User: How does a binder grip a mostly oily, helical surface, where hydrogen bonds have to come from scattered polar side chains and exposed backbone? That is the problem at this site on a DUF2294 family protein from Bacillaceae.

The target sequence is: MNETSSEIEIRTLKRDIAQVYNRVNQEFYATGVRSQRVDVYDDRIIIFAKHKRVTAFKALSKNFWELTTYADAALIVEFKIKLKKIVEDVTGMKVISVLKDYDPESEDAVCVVIFDEKIL

The starting minibinder, 94 residues long, is: NPGEDRKEILELAKEIVEKIRELLGEDGEEEVKEIIEVAKELAKNPTKRVIQLLKLLLKSLRIWKEEGGPHKIQTKILLRRVIRELRRMRDAQQ

The predicted pose of the binder on its target:
């Protein structure tokens, strides 16, 4: 039952990223993720997650949807900044970009962390 | 009635300031100043839309208080967006 060094490194990276993502999600959305999947492709990690929308934004969304749309976007910007820093600290790898989107209706999130070199 | 609407805007602003201080402490003082300033100006020509926004902001702050723990990042983001909208409403009156 032999797993290559590369396979162990990838599995460890996926686990570390999943833990970091869940912690940052707890900080920014006041909840952890309900489900999560982490994939690795070339120089990037792709994270799929489900989590609740910030409850307090919902109070405004019906009557001030533009405001809450901007608030959701601002939250994503801060999330990406924090995630980049923590991923760099934990992995020792340089992150050149974090892409993220969230659909409040389906509660689906996607996030891509792009490194400056191939992971594999 | 404008007199009642003016009074309501000022009362909502007071409650909002109290909640900002409960949630953010000293970290919220800039937002407190900005809310007080813009609310005083909007109270001069009160509208139902301003009252609605302030009521909903207060509701949002109460939800965060009830959920427990400080939601400092979320609170500051929402406050800054609401202040910006209130300022837009003020500027539209002029």
């Amino acid at each position: 039952m032999n797993e290559t060094s590369s396979e162990i490194e990838i599995r460890t990276l996926k686990r570390d990223i999943a833990q970091v993502y869940n912690r940052v999600n707890q900080e920014f959305y006041a909840t952890g993720v309900r489900s999560q999947r982490v994939d690795v492709y070339d120089d990037r990690i792709i994270i799929f997650a489900k989590h609740k929308r910030v409850t307090a934004f919902k109070a405004l969304s019906k009557n001030f949807w533009e405001l809450t749309t901007y608030a959701d976007a601002a939250l994503i910007v801060e999330f990406k900044i924090k995630l980049k820093k923590i991923v760099e600290d934990v992995t020792g790898m340089k992150v050149i970009s974090v892409l993220k989107d969230y659909d409040p209706e389906s509660e689906d999130a996607v996030c891509v962390v792009i490194f400056d070199e191939k992971i594999l | 009635n404008p007199g009642e609407d003016r009074k309501e805007i000022l009362e909502l602003a007071k409650e909002i300031v109290e909640k900002i201080r409960e949630l953010l402490g000293e970290d919220g003082e800039e937002e407190v100043k900005e809310i007080i300033e813009v609310a005083k100006e909007l109270a001069k020509n009160p509208t139902k839309r301003v009252i609605q926004l302030l009521k909903l902001l207060l509701k949002s702050l109460r939800i965060w208080k009830e959920e427990g723990g400080p939601h400092k990042i979320q609170t500051k983001i929402l406050l800054r967006r609401v202040i910006r909208e209130l300022r837009r409403m003020r500027d539209a009156q002029q």

Model: It has to match the shape of the nonpolar surface without burying polar groups that lack a partner. Here the binder's third helix lies along the target from V54 to F64, while its fourth reaches target residues around F28 and from L67 to L75. All structures and outcomes that follow are computed predictions, not laboratory measurements.

User: The first round is R49M. The binder's R49, in helix 3, hydrogen-bonds to the backbone of target N63 and rests against target F64. What happens?

Model: It is a predicted loss, and the binder can no longer be placed reliably on the target. Methionine keeps a long, flexible chain but cannot donate a side-chain hydrogen bond, so the missing link to the backbone may be the cause.

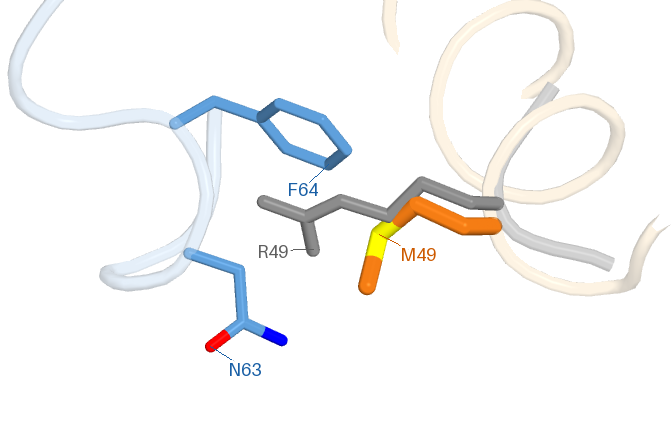
R49M beside target N63 and F64, with the old side chain gray, the new one orange and target residues blue. Here and below, any dashes link polar atoms that lie close in one sampled model; some don't hold up in repeat predictions, and the text doesn't count them.

User: What about H71F? H71 sits in a binder loop and touches target A30.

Model: This variant is predicted to bind more weakly than the start. Its position on the target is uncertain, leaving no new contacts to interpret. Perhaps a larger, wholly nonpolar ring suits this loop less well than histidine.

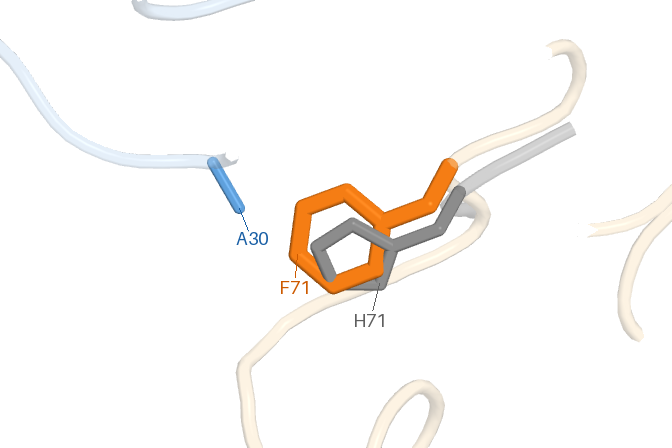
H71F shown with target A30.

User: S60 in binder helix 3 contacts target A56 and hydrogen-bonds to its backbone. How does S60T fare?

Model: The modelled interface deteriorates, with no dependable bound arrangement. Threonine retains the hydroxyl but adds a methyl branch near the backbone, which may crowd a spot where the two proteins come close.

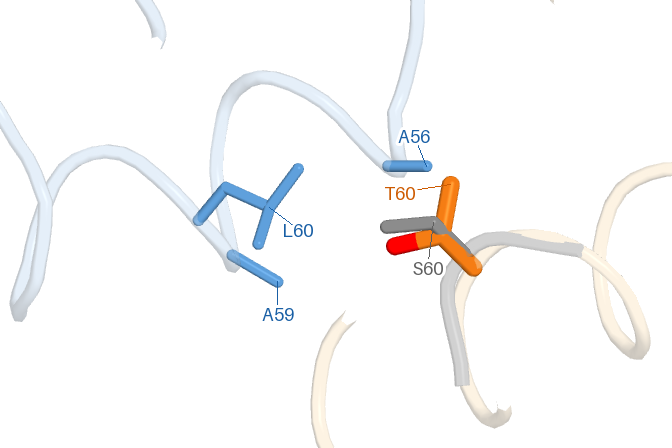
S60T near target A56, A59 and L60.

User: And L53A, in the same helix? The binder's leucine leans on target F64.

Model: That gives a predicted loss against the start, and the complex becomes poorly defined. Alanine is probably too short to cover the aromatic ring as leucine does.

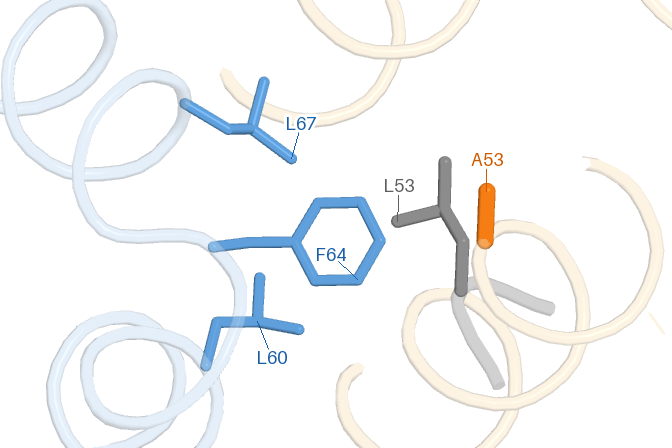
L53A with target L60, F64 and L67.

User: In binder helix 4, I77 nestles against target A71, A74 and L75. What does I77Y do?

Model: Binding is expected to weaken, so the start remains the current lead. No trustworthy placement emerges, but a long ring tipped with a hydroxyl plausibly fits badly on a small patch of alanines and leucine.

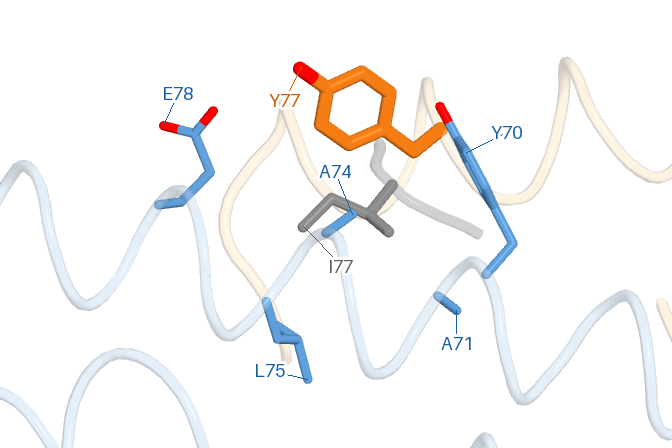
I77Y among target Y70, A71, A74, L75 and E78.

User: L56D replaces a helix 3 leucine that touches target L60, N63 and F64. What is the result?

Model: A predicted gain, and this variant becomes the current lead. The aspartate still contacts target L60 and F64 and now hydrogen-bonds to N63, whose amide is a suitable partner for a carboxylate. Either that bond or the removal of leucine's bulk could be responsible; this round cannot separate them.

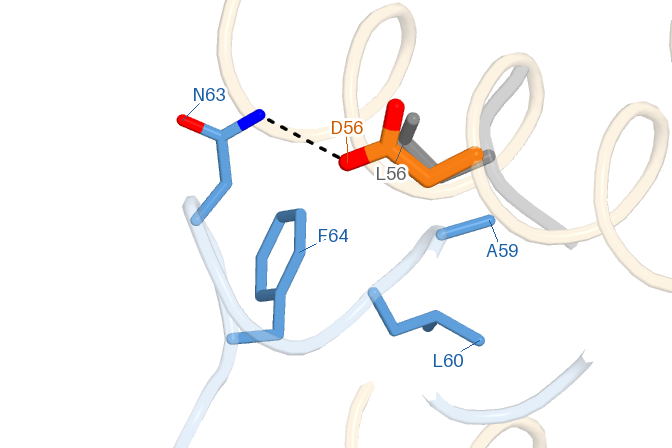
L56D alongside target A59, L60, N63 and F64.

User: With L56D carried forward, what about I77M, at the isoleucine facing target A71, A74 and L75?

Model: It is predicted to bind more weakly than the current lead, and its docking is unresolved. Since methionine is also nonpolar, oiliness alone seems insufficient. Together with tyrosine, it suggests that this patch prefers isoleucine's compact, branched shape.

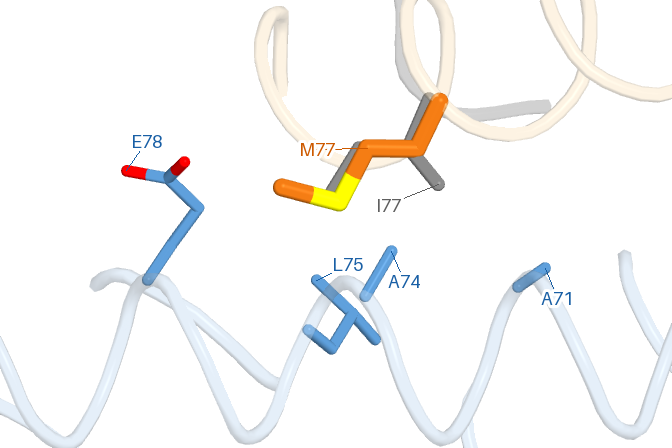
I77M facing target A71, A74, L75 and E78.

User: The binder's D56 touches target L60 and F64 and hydrogen-bonds to N63. How does D56A compare?

Model: Predicted binding is essentially unchanged, and the current lead keeps aspartate. Alanine preserves the contacts with target L60 and F64 without the hydrogen bond. That suggests the earlier gain owes more to removing leucine than to making the bond.

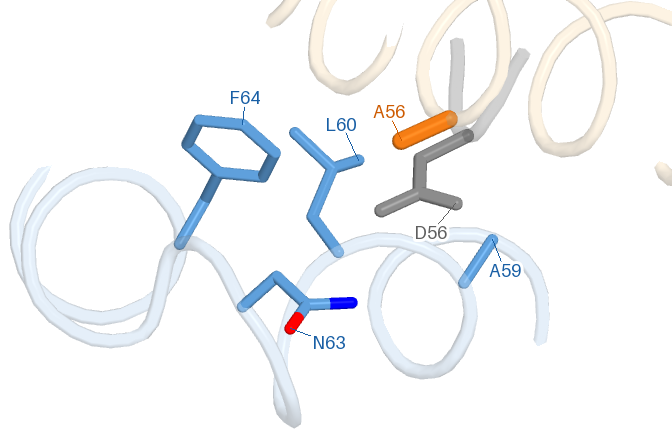
D56A next to target A59, L60, N63 and F64.

User: In the current lead, R81 on helix 4 lies against target L67 and Y70. What comes of R81L?

Model: The modelled interface improves, making L56D+R81L the current lead. Leucine contacts target Y70 and A71, while elsewhere binder Q74 stops packing against target F28. A shorter, uncharged side chain likely suits this largely nonpolar surface, covering it without drawing a charge away from water.

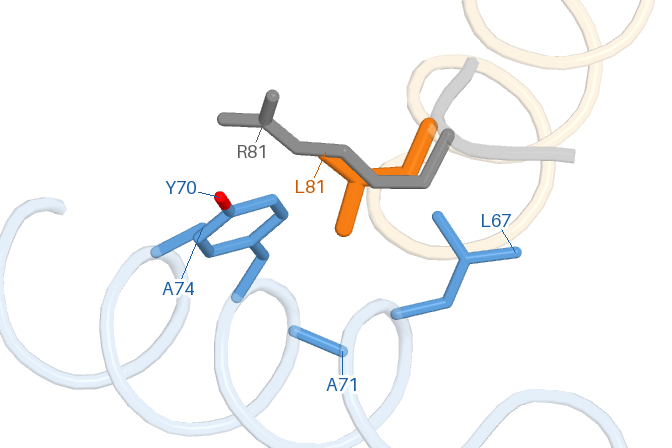
R81L with target L67, Y70, A71 and A74.

User: Q74, also in binder helix 4, hydrogen-bonds to the backbone of target F28 and touches target V54. What about Q74L?

Model: The result is a predicted loss. Leucine reaches target V54, F57 and L75, but the hydrogen bond disappears. It may shield the target's backbone from water while offering no polar partner, a cost the added nonpolar contact would have to repay.

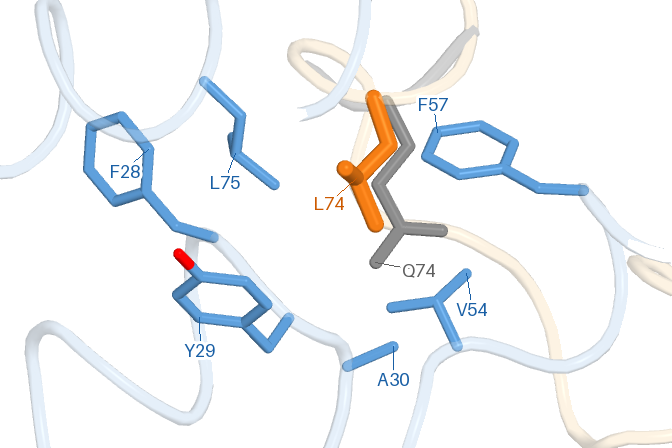
Q74L amid target F28, Y29, V54, F57 and L75.

User: Farther along that helix, binder E85 rests on target L67. How does E85I turn out?

Model: The modelled interface deteriorates. Isoleucine makes no persistent contact with the target, despite the nearby leucine. Glutamate may simply reach farther, laying its methylene groups against target L67 while its charge stays in water.

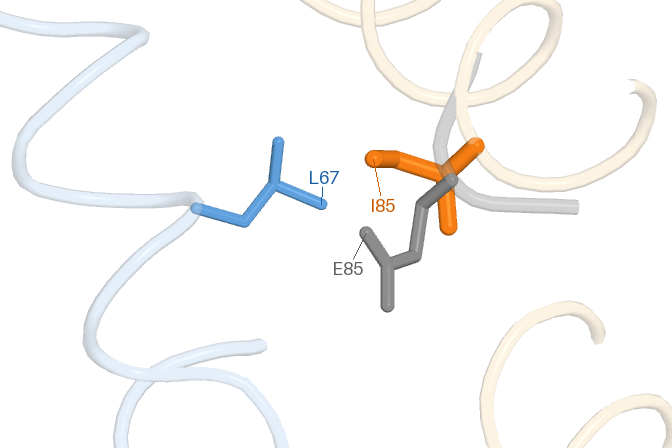
E85I shown with target L67.

User: Q74A trims the glutamine that meets target V54 and the backbone of F28. What is the effect?

Model: The prediction is about level, so the current lead stands. Alanine only grazes target F28, F57 and L75, and binder H71 picks up a contact with target A30. Glutamine's hydrogen bond appears dispensable when the replacement is small, perhaps because water can reach the backbone or the loop contact compensates.

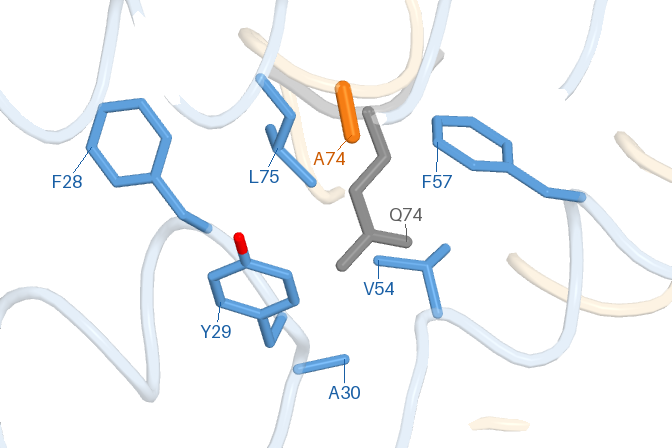
Q74A near target F28, A30, V54, F57 and L75.

User: L78 in binder helix 4 sits against target F57 and L60. What happens with L78R?

Model: There is a large predicted loss, and no credible bound arrangement remains. The leucine seems to occupy the oily center of the interface, where arginine would have to bury both a longer chain and a charge.

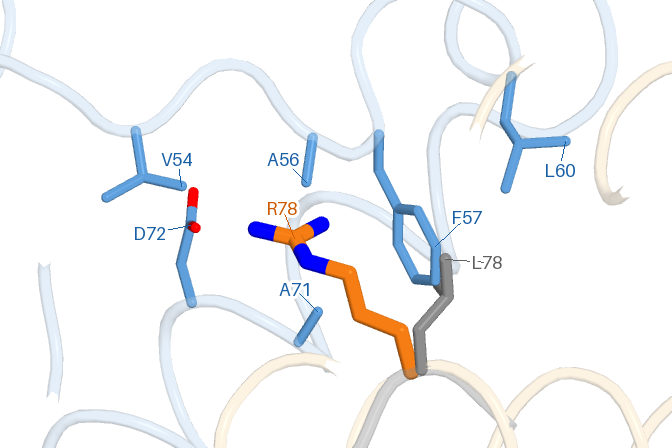
L78R among target V54, A56, F57, L60, A71 and D72.

User: And Q74H, again replacing the glutamine that bonds to the target's F28 backbone and touches its V54?

Model: This one is predicted to bind more weakly. Histidine keeps the hydrogen bond and contacts target F28, Y29, V54 and L75, so the contacts alone do not explain it. Given the leucine and alanine results, one possibility is that the site tolerates slender or small side chains better than broad ones.

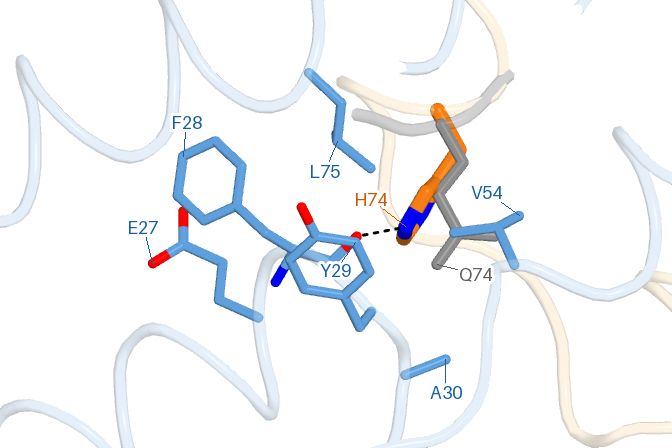
Q74H beside target F28, Y29, V54 and L75.

User: L53Q puts an amide in place of the helix 3 leucine that contacts target F64. How does that go?

Model: The modelled interface deteriorates sharply, leaving the binder's placement in doubt. Alanine at this position lacks reach, and glutamine has reach but is polar. Both results point to a need for a sizeable nonpolar side chain against target F64.

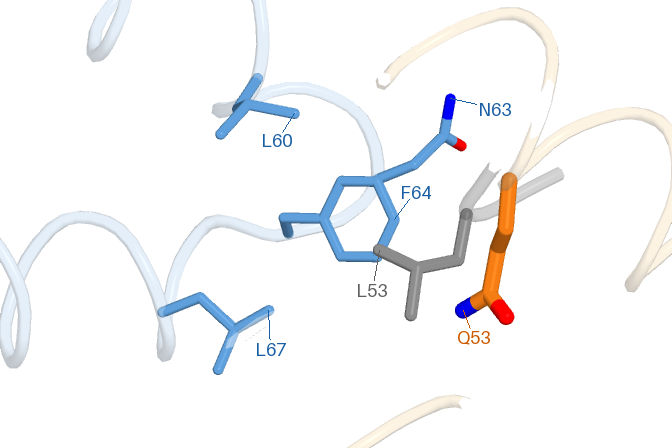
L53Q with target L60, N63, F64 and L67.

User: What about S60A? The binder's serine touches target A56 and hydrogen-bonds to its backbone.

Model: The design is predicted to bind more tightly, and L56D+S60A+R81L is now the current lead. Alanine stays against target A56 without the hydrogen bond. It favors helices and has no hydroxyl to strip of water, either of which may help. With threonine's loss, this suggests that small size matters more here than hydrogen bonding.

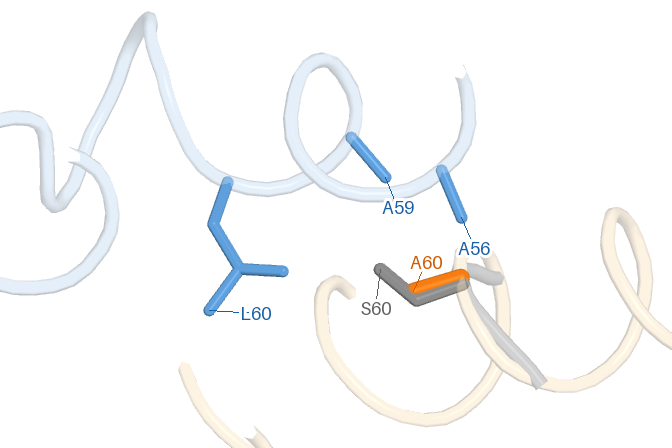
S60A close to target A56, A59 and L60.

User: D56L restores the starting leucine, where the binder's aspartate contacts target L60 and F64 and bonds to N63. What does it do in this background?

Model: It brings a large predicted loss. Leucine touches target L60, N63 and F64; binder I63 also gains contact with target T55, and binder L81 and V82 with target L67. More contact evidently need not mean a better fit. Since alanine and aspartate perform alike, leucine's bulk may seat the helices less favorably.

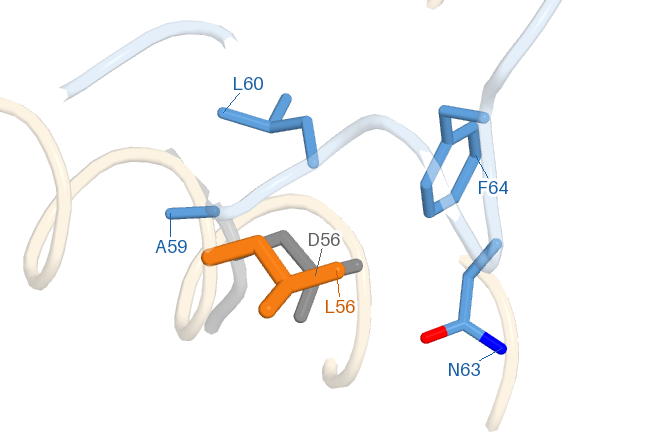
D56L alongside target A59, L60, N63 and F64.

User: T75 in binder helix 4 has no lasting contact with the target. What follows from T75V?

Model: A predicted gain, so the edit joins the current lead. Valine has no lasting target contact either, so the interface offers no direct explanation. Exchanging a hydroxyl for a methyl might improve the binder's own packing and steady the helix.

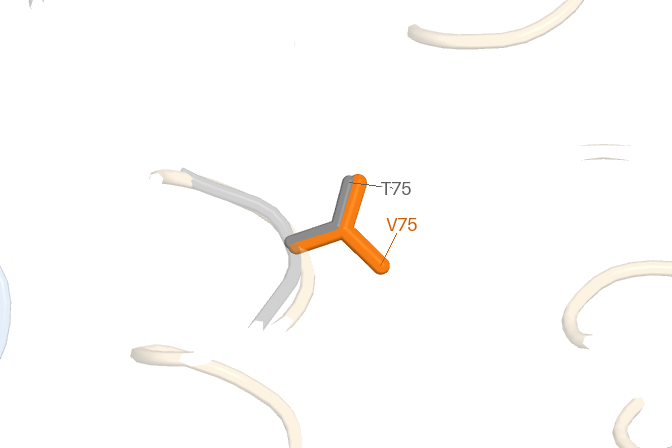
T75V on the binder, with no target residue near enough to draw.

User: V82, on the same binder helix, only brushes target L60 and L67. How does V82L fare?

Model: Binding is predicted to weaken, and valine stays. Leucine makes fuller contact with target L60, which does not by itself account for the loss. Its extra volume may disturb neighboring side chains.

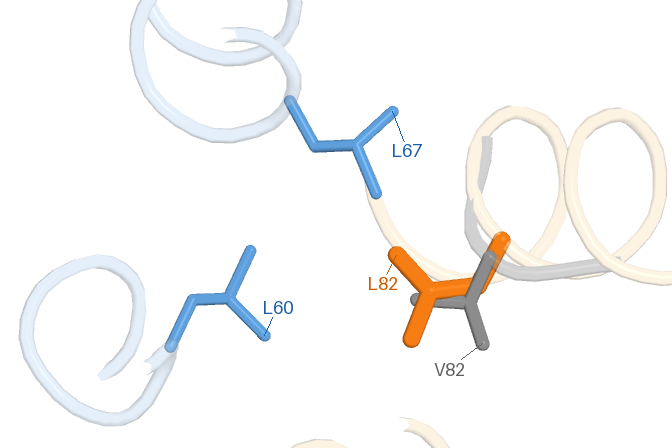
V82L with target L60 and L67.

User: Which design ranks highest overall?

Model: The one carrying L56D+S60A+T75V+R81L. It shows a large predicted gain over the start, and its interface is modelled with confidence.

Its sequence is: NPGEDRKEILELAKEIVEKIRELLGEDGEEEVKEIIEVAKELAKNPTKRVIQLLKDLLKALRIWKEEGGPHKIQVKILLRLVIRELRRMRDAQQ

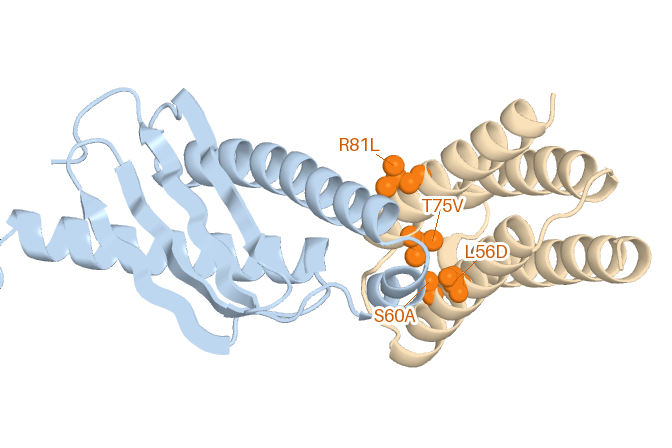
The whole final complex, with the target pale blue, the binder pale orange and side chains that differ from the start as orange spheres.

User: What does this target want from a binder, then?

Model: The predictions favor a closely fitted nonpolar center: binder L53 against target F64, L78 against target F57 and L60, I77 against target A71, A74 and L75, and L81 against target Y70 and A71. Branched aliphatic side chains suit all these positions. Binder W64 also covers target V54, A56 and F57, though no edit tests it.

Around that center, they favor modest size on the binder: alanine at 60, aspartate or alanine at 56, glutamine or alanine at 74, and valine at 82, along with valine at 75 away from direct contact. At the edges, binder R49, H71 and E85 are preferred to the nonpolar replacements tried.

The changes to avoid most are a polar residue like glutamine at 53, a charged one like arginine at 78, and leucine at 56. Extra bulk at 60, 77 or 82 and broad side chains at 74 are also disfavored. On this surface, predicted binding seems to follow the fit of each side chain more than added contacts or hydrogen bonds.